# A nanobody against a Paracoccaceae cupin

Our starting design is a nanobody modelled against a cupin domain-containing protein from Paracoccaceae. Its CDR2 lies across the target's strands, with CDR1 and CDR3 touching nearby surface. Every structure here is a prediction, and every outcome is computed from those structures rather than measured.

Target sequence: MDKPADAAPGASDPVTPGSGIVSRPAPERVVEGDPVFTTWEISEIPAATGFWSGTPGAHRMARDRRTWEQFLLLEGEIELTPEGGATVRHGAGAAVTIPAGFTGIWRTLSPVRKYDVTLAL

Starting nanobody: DVQLVESGGGLVQAGGSLRLSCAASGFTFSLYNMYWGRQAPGKGREWVSGILVRYDSLAYASSVKGRFTISRDNAKNTLYLQMNNLKPEDTALYYCVKDKRELGSVLSLSDDYAYWGQGTQVTVSS

Computed backbone of the complex, before any changes:
Amino acid sequence: MDKPADAAPGASDPVTPGSGIVSRPAPERVVEGDPVFTTWEISEIPAATGFWSGTPGAHRMARDRRTWEQFLLLEGEIELTPEGGATVRHGAGAAVTIPAGFTGIWRTLSPVRKYDVTLAL
Amino acid sequence: DVQLVESGGGLVQAGGSLRLSCAASGFTFSLYNMYWGRQAPGKGREWVSGILVRYDSLAYASSVKGRFTISRDNAKNTLYLQMNNLKPEDTALYYCVKDKRELGSVLSLSDDYAYWGQGTQVTVSS
């Protein structure tokens, strides 16, 4: 479904299907580099689904205790380091669950694209 | 009930700064995208900046990027917009906007998808 005529913009200006929304983590959450996100919405009911891409860099994650995500990594490599835990590396083809309330560091090692499903529990 | 109360508008000279605040209540603040929108005289509503909660990230319209900074304080349920280097074309009624969708990944300004506050006037004189 296309966004309404007054649909929200990306980092350059609102664009209907194909361009996505460009965003960045808040500066205080940046660990390394200048990670830039682009997101494309597919659906919001019964779950928020879509594509996300990220450029190399690292940022802190602190997911709400009601927020659960599962994603399929379509391109690129990442590392996830749970707070207090060991770093796990994932490449294209991996299906990964980000449990509700996850805290840790997401590191994008090369340009990444993923399909994800997010639920508010 | 959802409540969005904007403040911090006013009259300012070009090149000046203002900080807008939006006190929010009636919902779990951390689960909804929050935006600033604006409407200049005789023009339609325009998205200015947003916090995307799904990835905890910030987005800006190209016309304000580098001049405006959005932020929030989840402990105070307050959204902020720091506006620097203001220009006459920034003159508008500025609105705090709540996405109706939990964990939305795309911003939308339509009344079907967004709840708008009452607005605070920003007037930038030359």

Numbering runs sequentially along each chain, with no antibody scheme. Each mutant of the binder is compared with the baseline, the best design so far.

## CDR2 and its neighboring loops

We begin with Tyr55→Pro/Leu58→Ile/Leu103→Arg/Tyr113→Val, which comes out far behind in the prediction. The mutant cannot be placed reliably, so we have only the old contacts to read. Tyr55 lay against the target's Phe37, Thr39 and Trp52 and hydrogen-bonded to its Asp116. Leu58 paired backbones with target Arg24, Leu103 rested on target Thr67 and Ala120, and Tyr113 had no stable partner. Proline removes an aromatic ring and constrains the loop, making it a plausible suspect, though the edits cannot be separated.

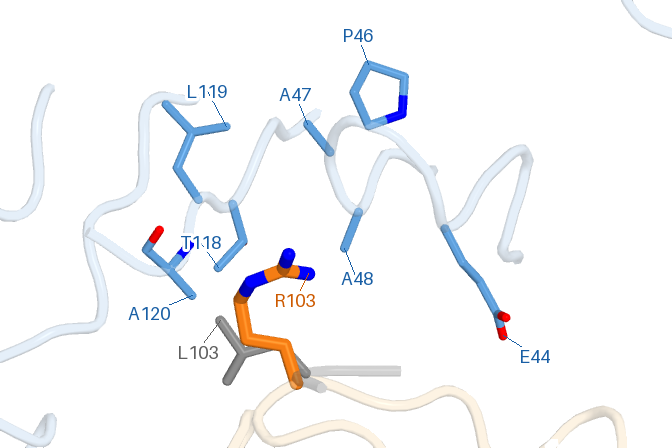
Leu103→Arg near target Thr118, Leu119 and Ala120, with the old side chain gray, the new one orange and the target blue. In every panel, a dashed line is a polar contact in that particular model; only those that persist from model to model count as bonds in the text.

Arg54→Ile, on its own, also falls far behind. The arginine formed a salt bridge with target Asp116 and hydrogen bonds to target Thr118 and the Ala48 backbone. Isoleucine still touches Thr118, and its backbone bonds to target Arg63, but the binder shifts and its Tyr55 stops packing against Asp116. This site seems to want a long, positive side chain.

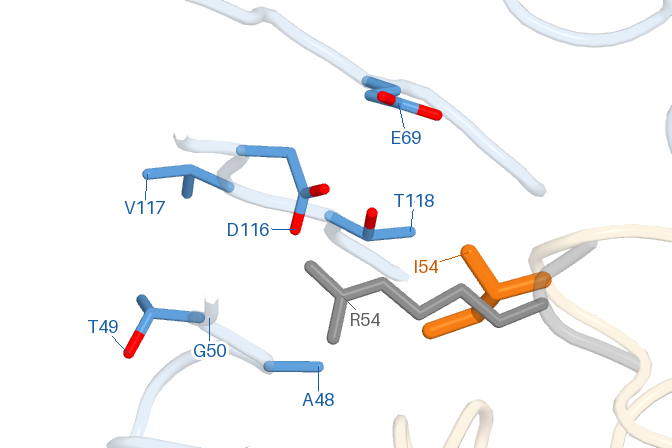
Arg54→Ile beside target Ala48, Asp116 and Thr118.

With Ser30→Thr/Leu31→Asn/Ser105→Arg/Leu109→Tyr, the prediction puts the mutant behind. In CDR1, Ser30 hydrogen-bonded to target Asp64 and Leu31 leaned on target Asp64 and Arg66; their replacements only graze those residues. In the shifted pose, Arg105 just brushes target Glu44, while Tyr109 finds target Ile45. That new contact may not repay the loosening of CDR1.

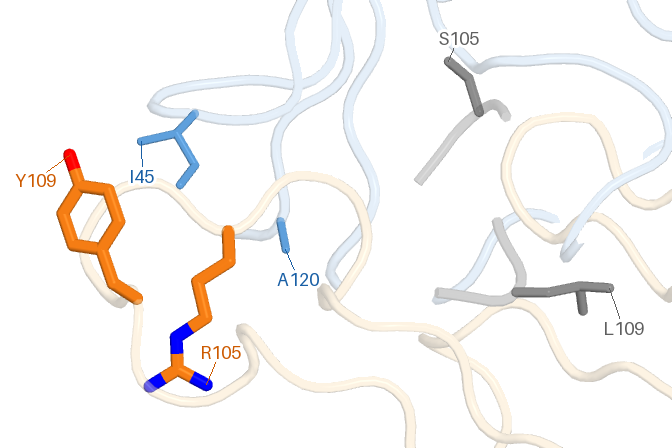
Ser105→Arg/Leu109→Tyr with target Ile45 and Ala120, the old binder overlaid on the new pose.

Ser57→Asn lands far behind the baseline. Asparagine stays against target Arg24 and Phe37 but loses serine's hydrogen bond to target Ser23, and the binder's Tyr55 comes off Phe37. CDR3 picks up contacts, yet the larger side chain apparently upsets a close fit in CDR2.

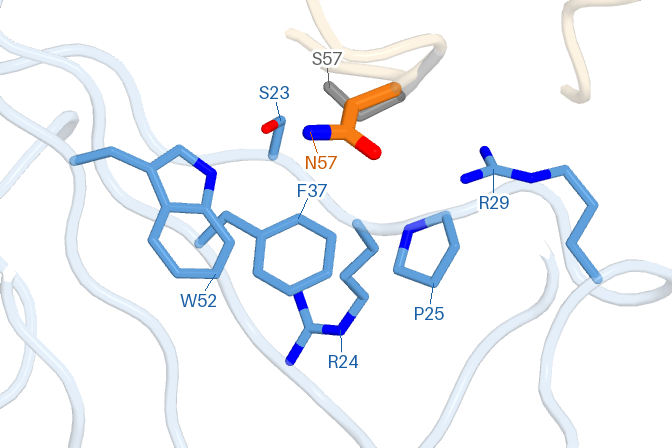
Ser57→Asn among target Ser23, Arg24 and Phe37.

Leu31→Tyr comes out about level. Tyrosine keeps the contact with target Arg66, while target Asp64 loses both this residue and its hydrogen bond from the binder's Ser30. This edge of the interface appears to have some give.

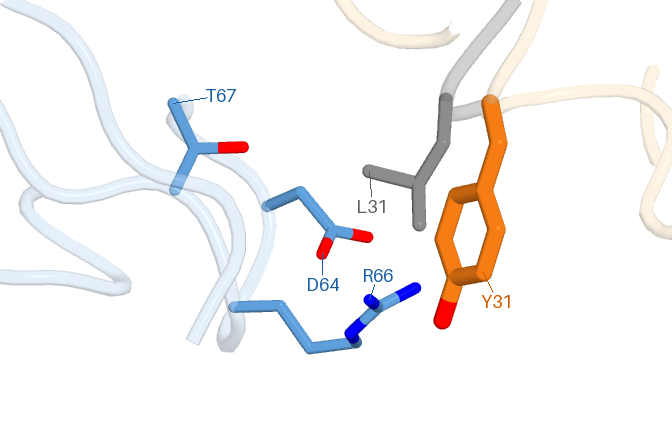
Leu31→Tyr next to target Asp64 and Arg66.

For Tyr55→Asn, the predicted result is far behind. Asparagine hydrogen-bonds to target Thr39 and still touches Trp52, but no longer reaches Phe37 or Asp116. The binder moves, and its Asp56 stops packing on target Arg29. Tyrosine offers both a broad ring and a distant hydroxyl, and a short amide probably replaces neither.

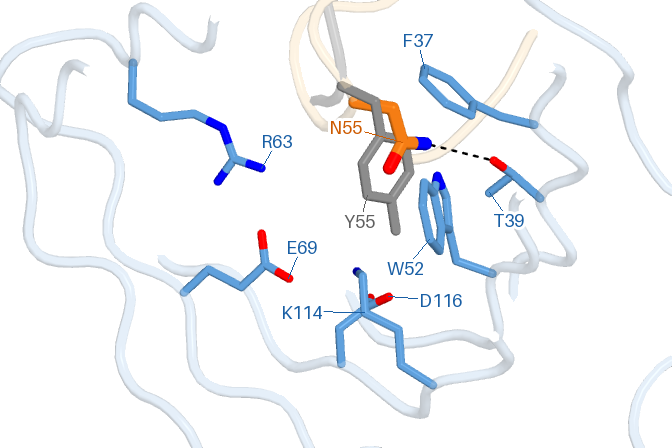
Tyr55→Asn with target Phe37, Thr39, Trp52 and Asp116.

Arg54→Phe comes out behind. The ring settles against target Arg63, Thr67 and Thr118, giving up arginine's salt bridge and hydrogen bonds. As the pose changes, the binder's Leu103 takes over target Asp64 and Arg66 from CDR1. Both hydrophobic replacements at position 54 trail, suggesting that packing cannot substitute for arginine's polar bonds.

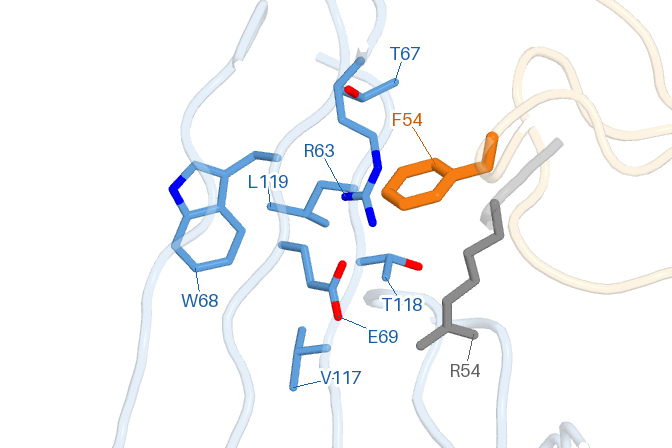
Arg54→Phe near target Arg63, Thr67 and Thr118.

The combination Leu31→Tyr/Arg54→Ile/Ser57→Thr/Leu107→Tyr sits far behind in the prediction. Tyr31 and Ile54 behave as they did alone. Thr57 preserves the hydrogen bond to target Ser23, and Tyr107 reaches target Ile21, but the binder's Tyr55 loses packing against target Phe37 and Asp116. Arg54→Ile was very costly by itself, so we learn little about Thr57 or Tyr107. The starting design remains the baseline.

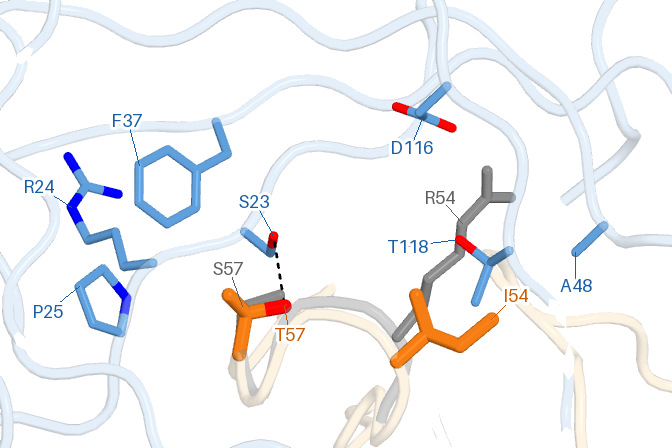
Arg54→Ile/Ser57→Thr with target Ser23, Phe37, Asp116 and Thr118.

## CDR3 and the target's charged patches

Val106→Ser comes out ahead in the prediction and becomes the baseline. Valine pressed against target Glu41, whereas serine only skims it and Asp6. The binder resettles: Arg54 bonds to the backbone of target Ser43, Leu103 reaches target Thr118, and Ala59 leaves target Ser23. Perhaps a small polar residue suits these acidic surroundings and lets the loop seat differently.

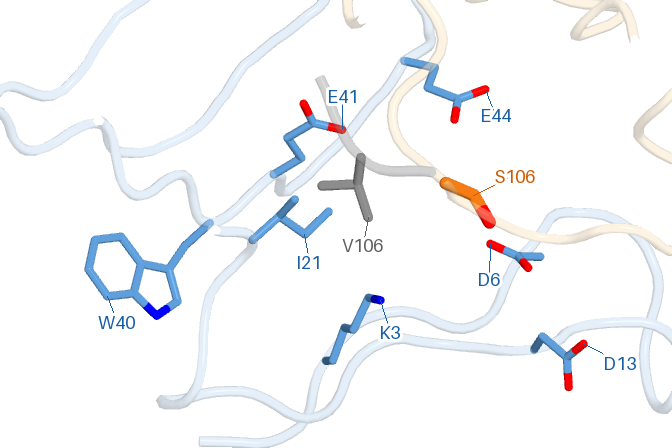
Val106→Ser near target Asp6, Glu41 and Glu44.

On that background, Leu31→His/Leu58→Glu/Gly104→Arg/Ser105→Val falls behind. His31 hydrogen-bonds to target Arg66, Glu58 retains the backbone pairing with target Arg24, and Arg104 forms salt bridges with target Glu41 and Glu44. Val105, however, moves to target Ile21 and Thr39, abandoning the hydrogen bonds Ser105 made to Glu44 in the baseline. We cannot assign blame, but new salt bridges evidently do not guarantee a gain.

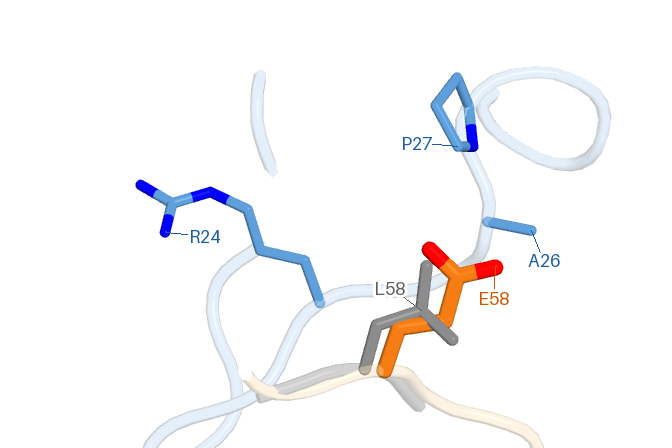
Leu58→Glu beside target Arg24, Ala26 and Pro27.

The prediction places Asp56→Glu/Arg101→Tyr/Gly104→Ser/Leu107→Phe ahead, and all these edits carry forward. Asp56 paired with target Arg29; glutamate, a carbon longer, bridges both Arg29 and Arg63, lies along Met61 and Ala62, and bonds to the Ala62 backbone. Tyr101 gives up a salt bridge to target Glu44 but stays against it and Ile45. Ser104 fits against target Glu44 and Ala48, and Phe107 adds target Lys3 to leucine's contact with Ile21. The binder's Arg54 also regains its salt bridge to target Asp116. Glutamate's reach is an attractive explanation, but the credit belongs to the set.

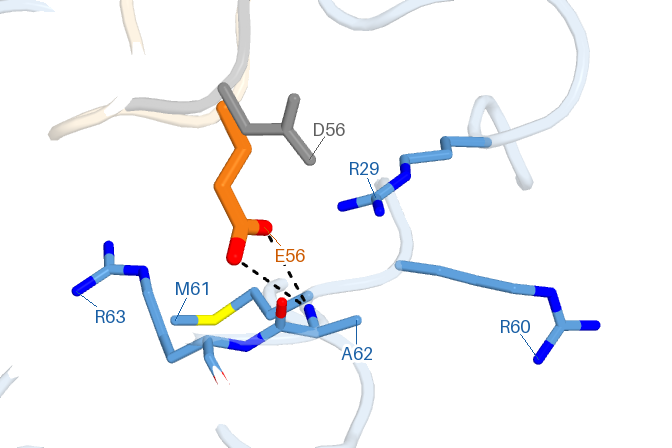
Asp56→Glu with target Arg29, Met61, Ala62 and Arg63.

Ser108→Asn draws roughly level and is not kept. Serine was only just within reach of target Asp6, while asparagine rests on target Lys3. An extra contact with this possibly mobile end of the chain seems to count for little.

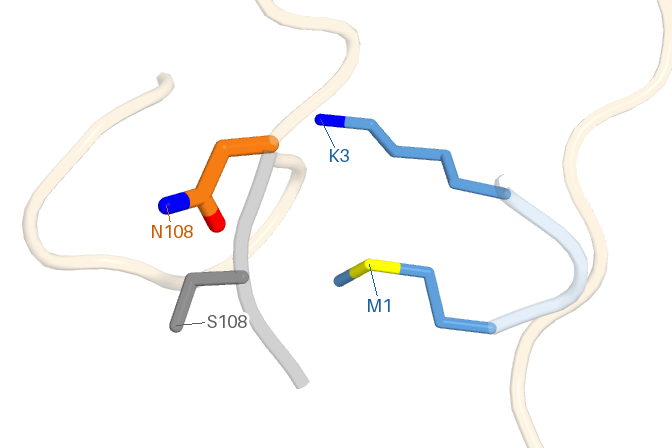
Ser108→Asn near target Met1 and Lys3, the old binder overlaid on the new pose.

Next, Leu52→Ile/Ser105→Asn/Ser106→Gly/Phe107→Leu comes out behind. Position 52 remains at the margin of the interface, and Asn105 gains hydrogen bonds to the backbone of target Trp40 and Thr49. But Gly106 loses serine's contact, by now with target Glu44, Leu107 lets go of target Lys3, and the binder's Leu103 leaves target Leu119. Thinner packing and a more flexible loop may outweigh the new bonds.

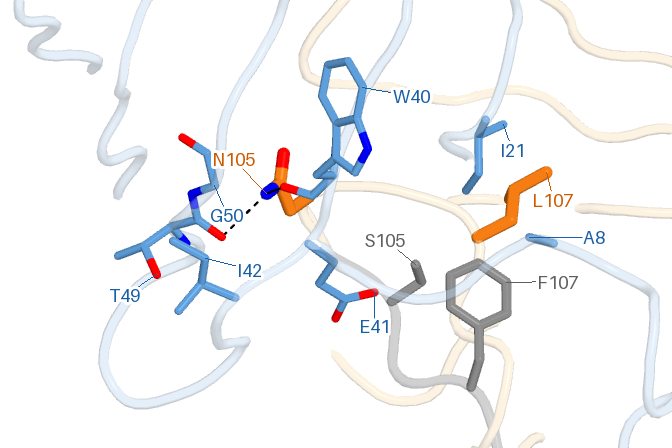
Ser105→Asn/Phe107→Leu with target Ile21, Trp40, Glu41 and Thr49.

## The rim of the interface

Asp99→Asn leaves the prediction essentially unchanged, so the baseline stands. Aspartate had no consistent partner, and asparagine only brushes target Glu44. The binder's Ser104 and Ser106 gain hydrogen bonds to target Glu44 and Glu41, while its Leu103 slips off target Thr67, changes that may offset one another.

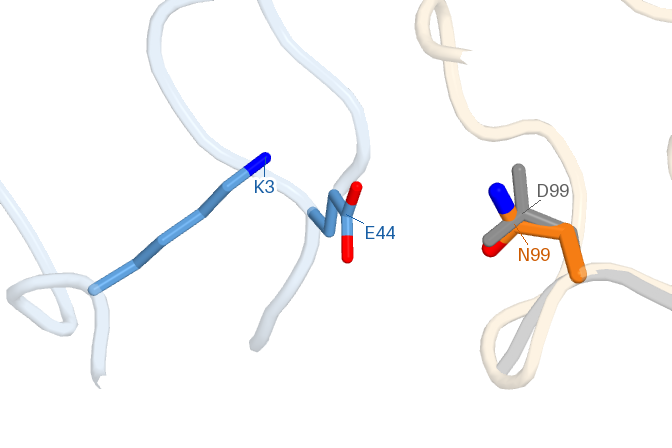
Asp99→Asn with target Lys3 and Glu44.

Asn33→Ser, in CDR1, comes out ahead in the prediction and is kept. Neither side chain holds a lasting contact with the target, so the contacts do not explain the gain. An effect on loop shape is possible, but only a guess.

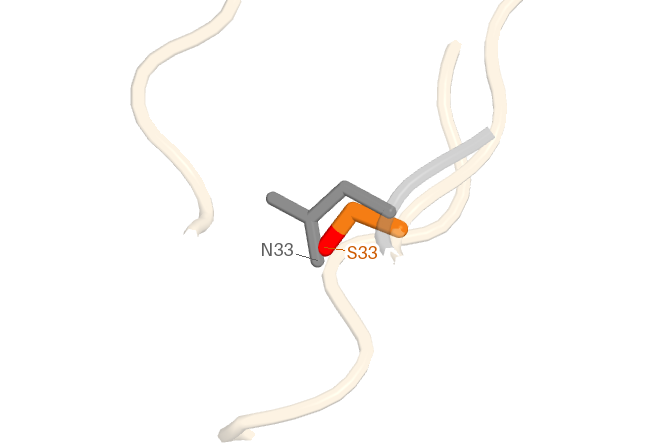
Asn33→Ser, with no target residue close enough to draw.

## The interface as a whole

That mutant is the best design overall. It carries Asn33→Ser/Asp56→Glu/Arg101→Tyr/Gly104→Ser/Val106→Ser/Leu107→Phe and comes out far ahead of the start, with a confidently predicted interface.

Final nanobody: DVQLVESGGGLVQAGGSLRLSCAASGFTFSLYSMYWGRQAPGKGREWVSGILVRYESLAYASSVKGRFTISRDNAKNTLYLQMNNLKPEDTALYYCVKDKYELSSSFSLSDDYAYWGQGTQVTVSS

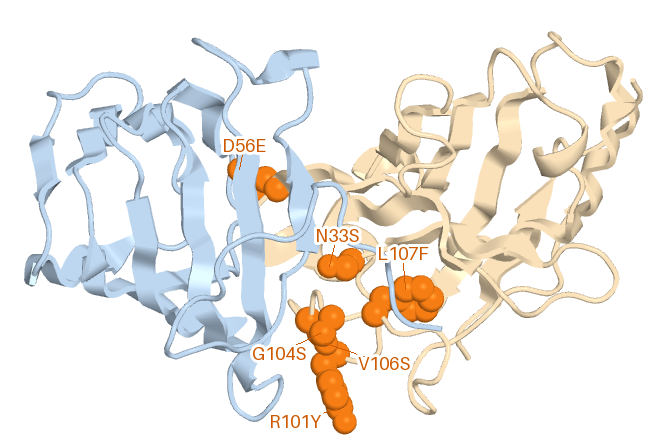
The whole final complex, with the target pale blue, the binder pale orange and the changed side chains as orange spheres.

What does this target want? The predictions favor a precisely fitted CDR2. At binder position 54, that means arginine facing target Glu41 and Asp116; at 55, tyrosine lying on target Trp52 and bonding to Asp116; and at 57, a small hydroxyl side chain for target Ser23. The backbone at 58 pairs with target Arg24. Glutamate at 56 spans target Arg29 and Arg63, although it was never tested alone.

Around that core, the favored binder has serine at 33 and 106, Leu103 against the target's Thr118 to Ala120, and Glu102 paired with target Arg66. Tyr101, Ser104 and Phe107 are supported only as part of a set, while positions 31, 99 and 108 each tolerated a single substitution. The predictions argue against a hydrophobic residue at 54, against losing the ring at 55 and against asparagine at 57, even when such edits create contacts elsewhere.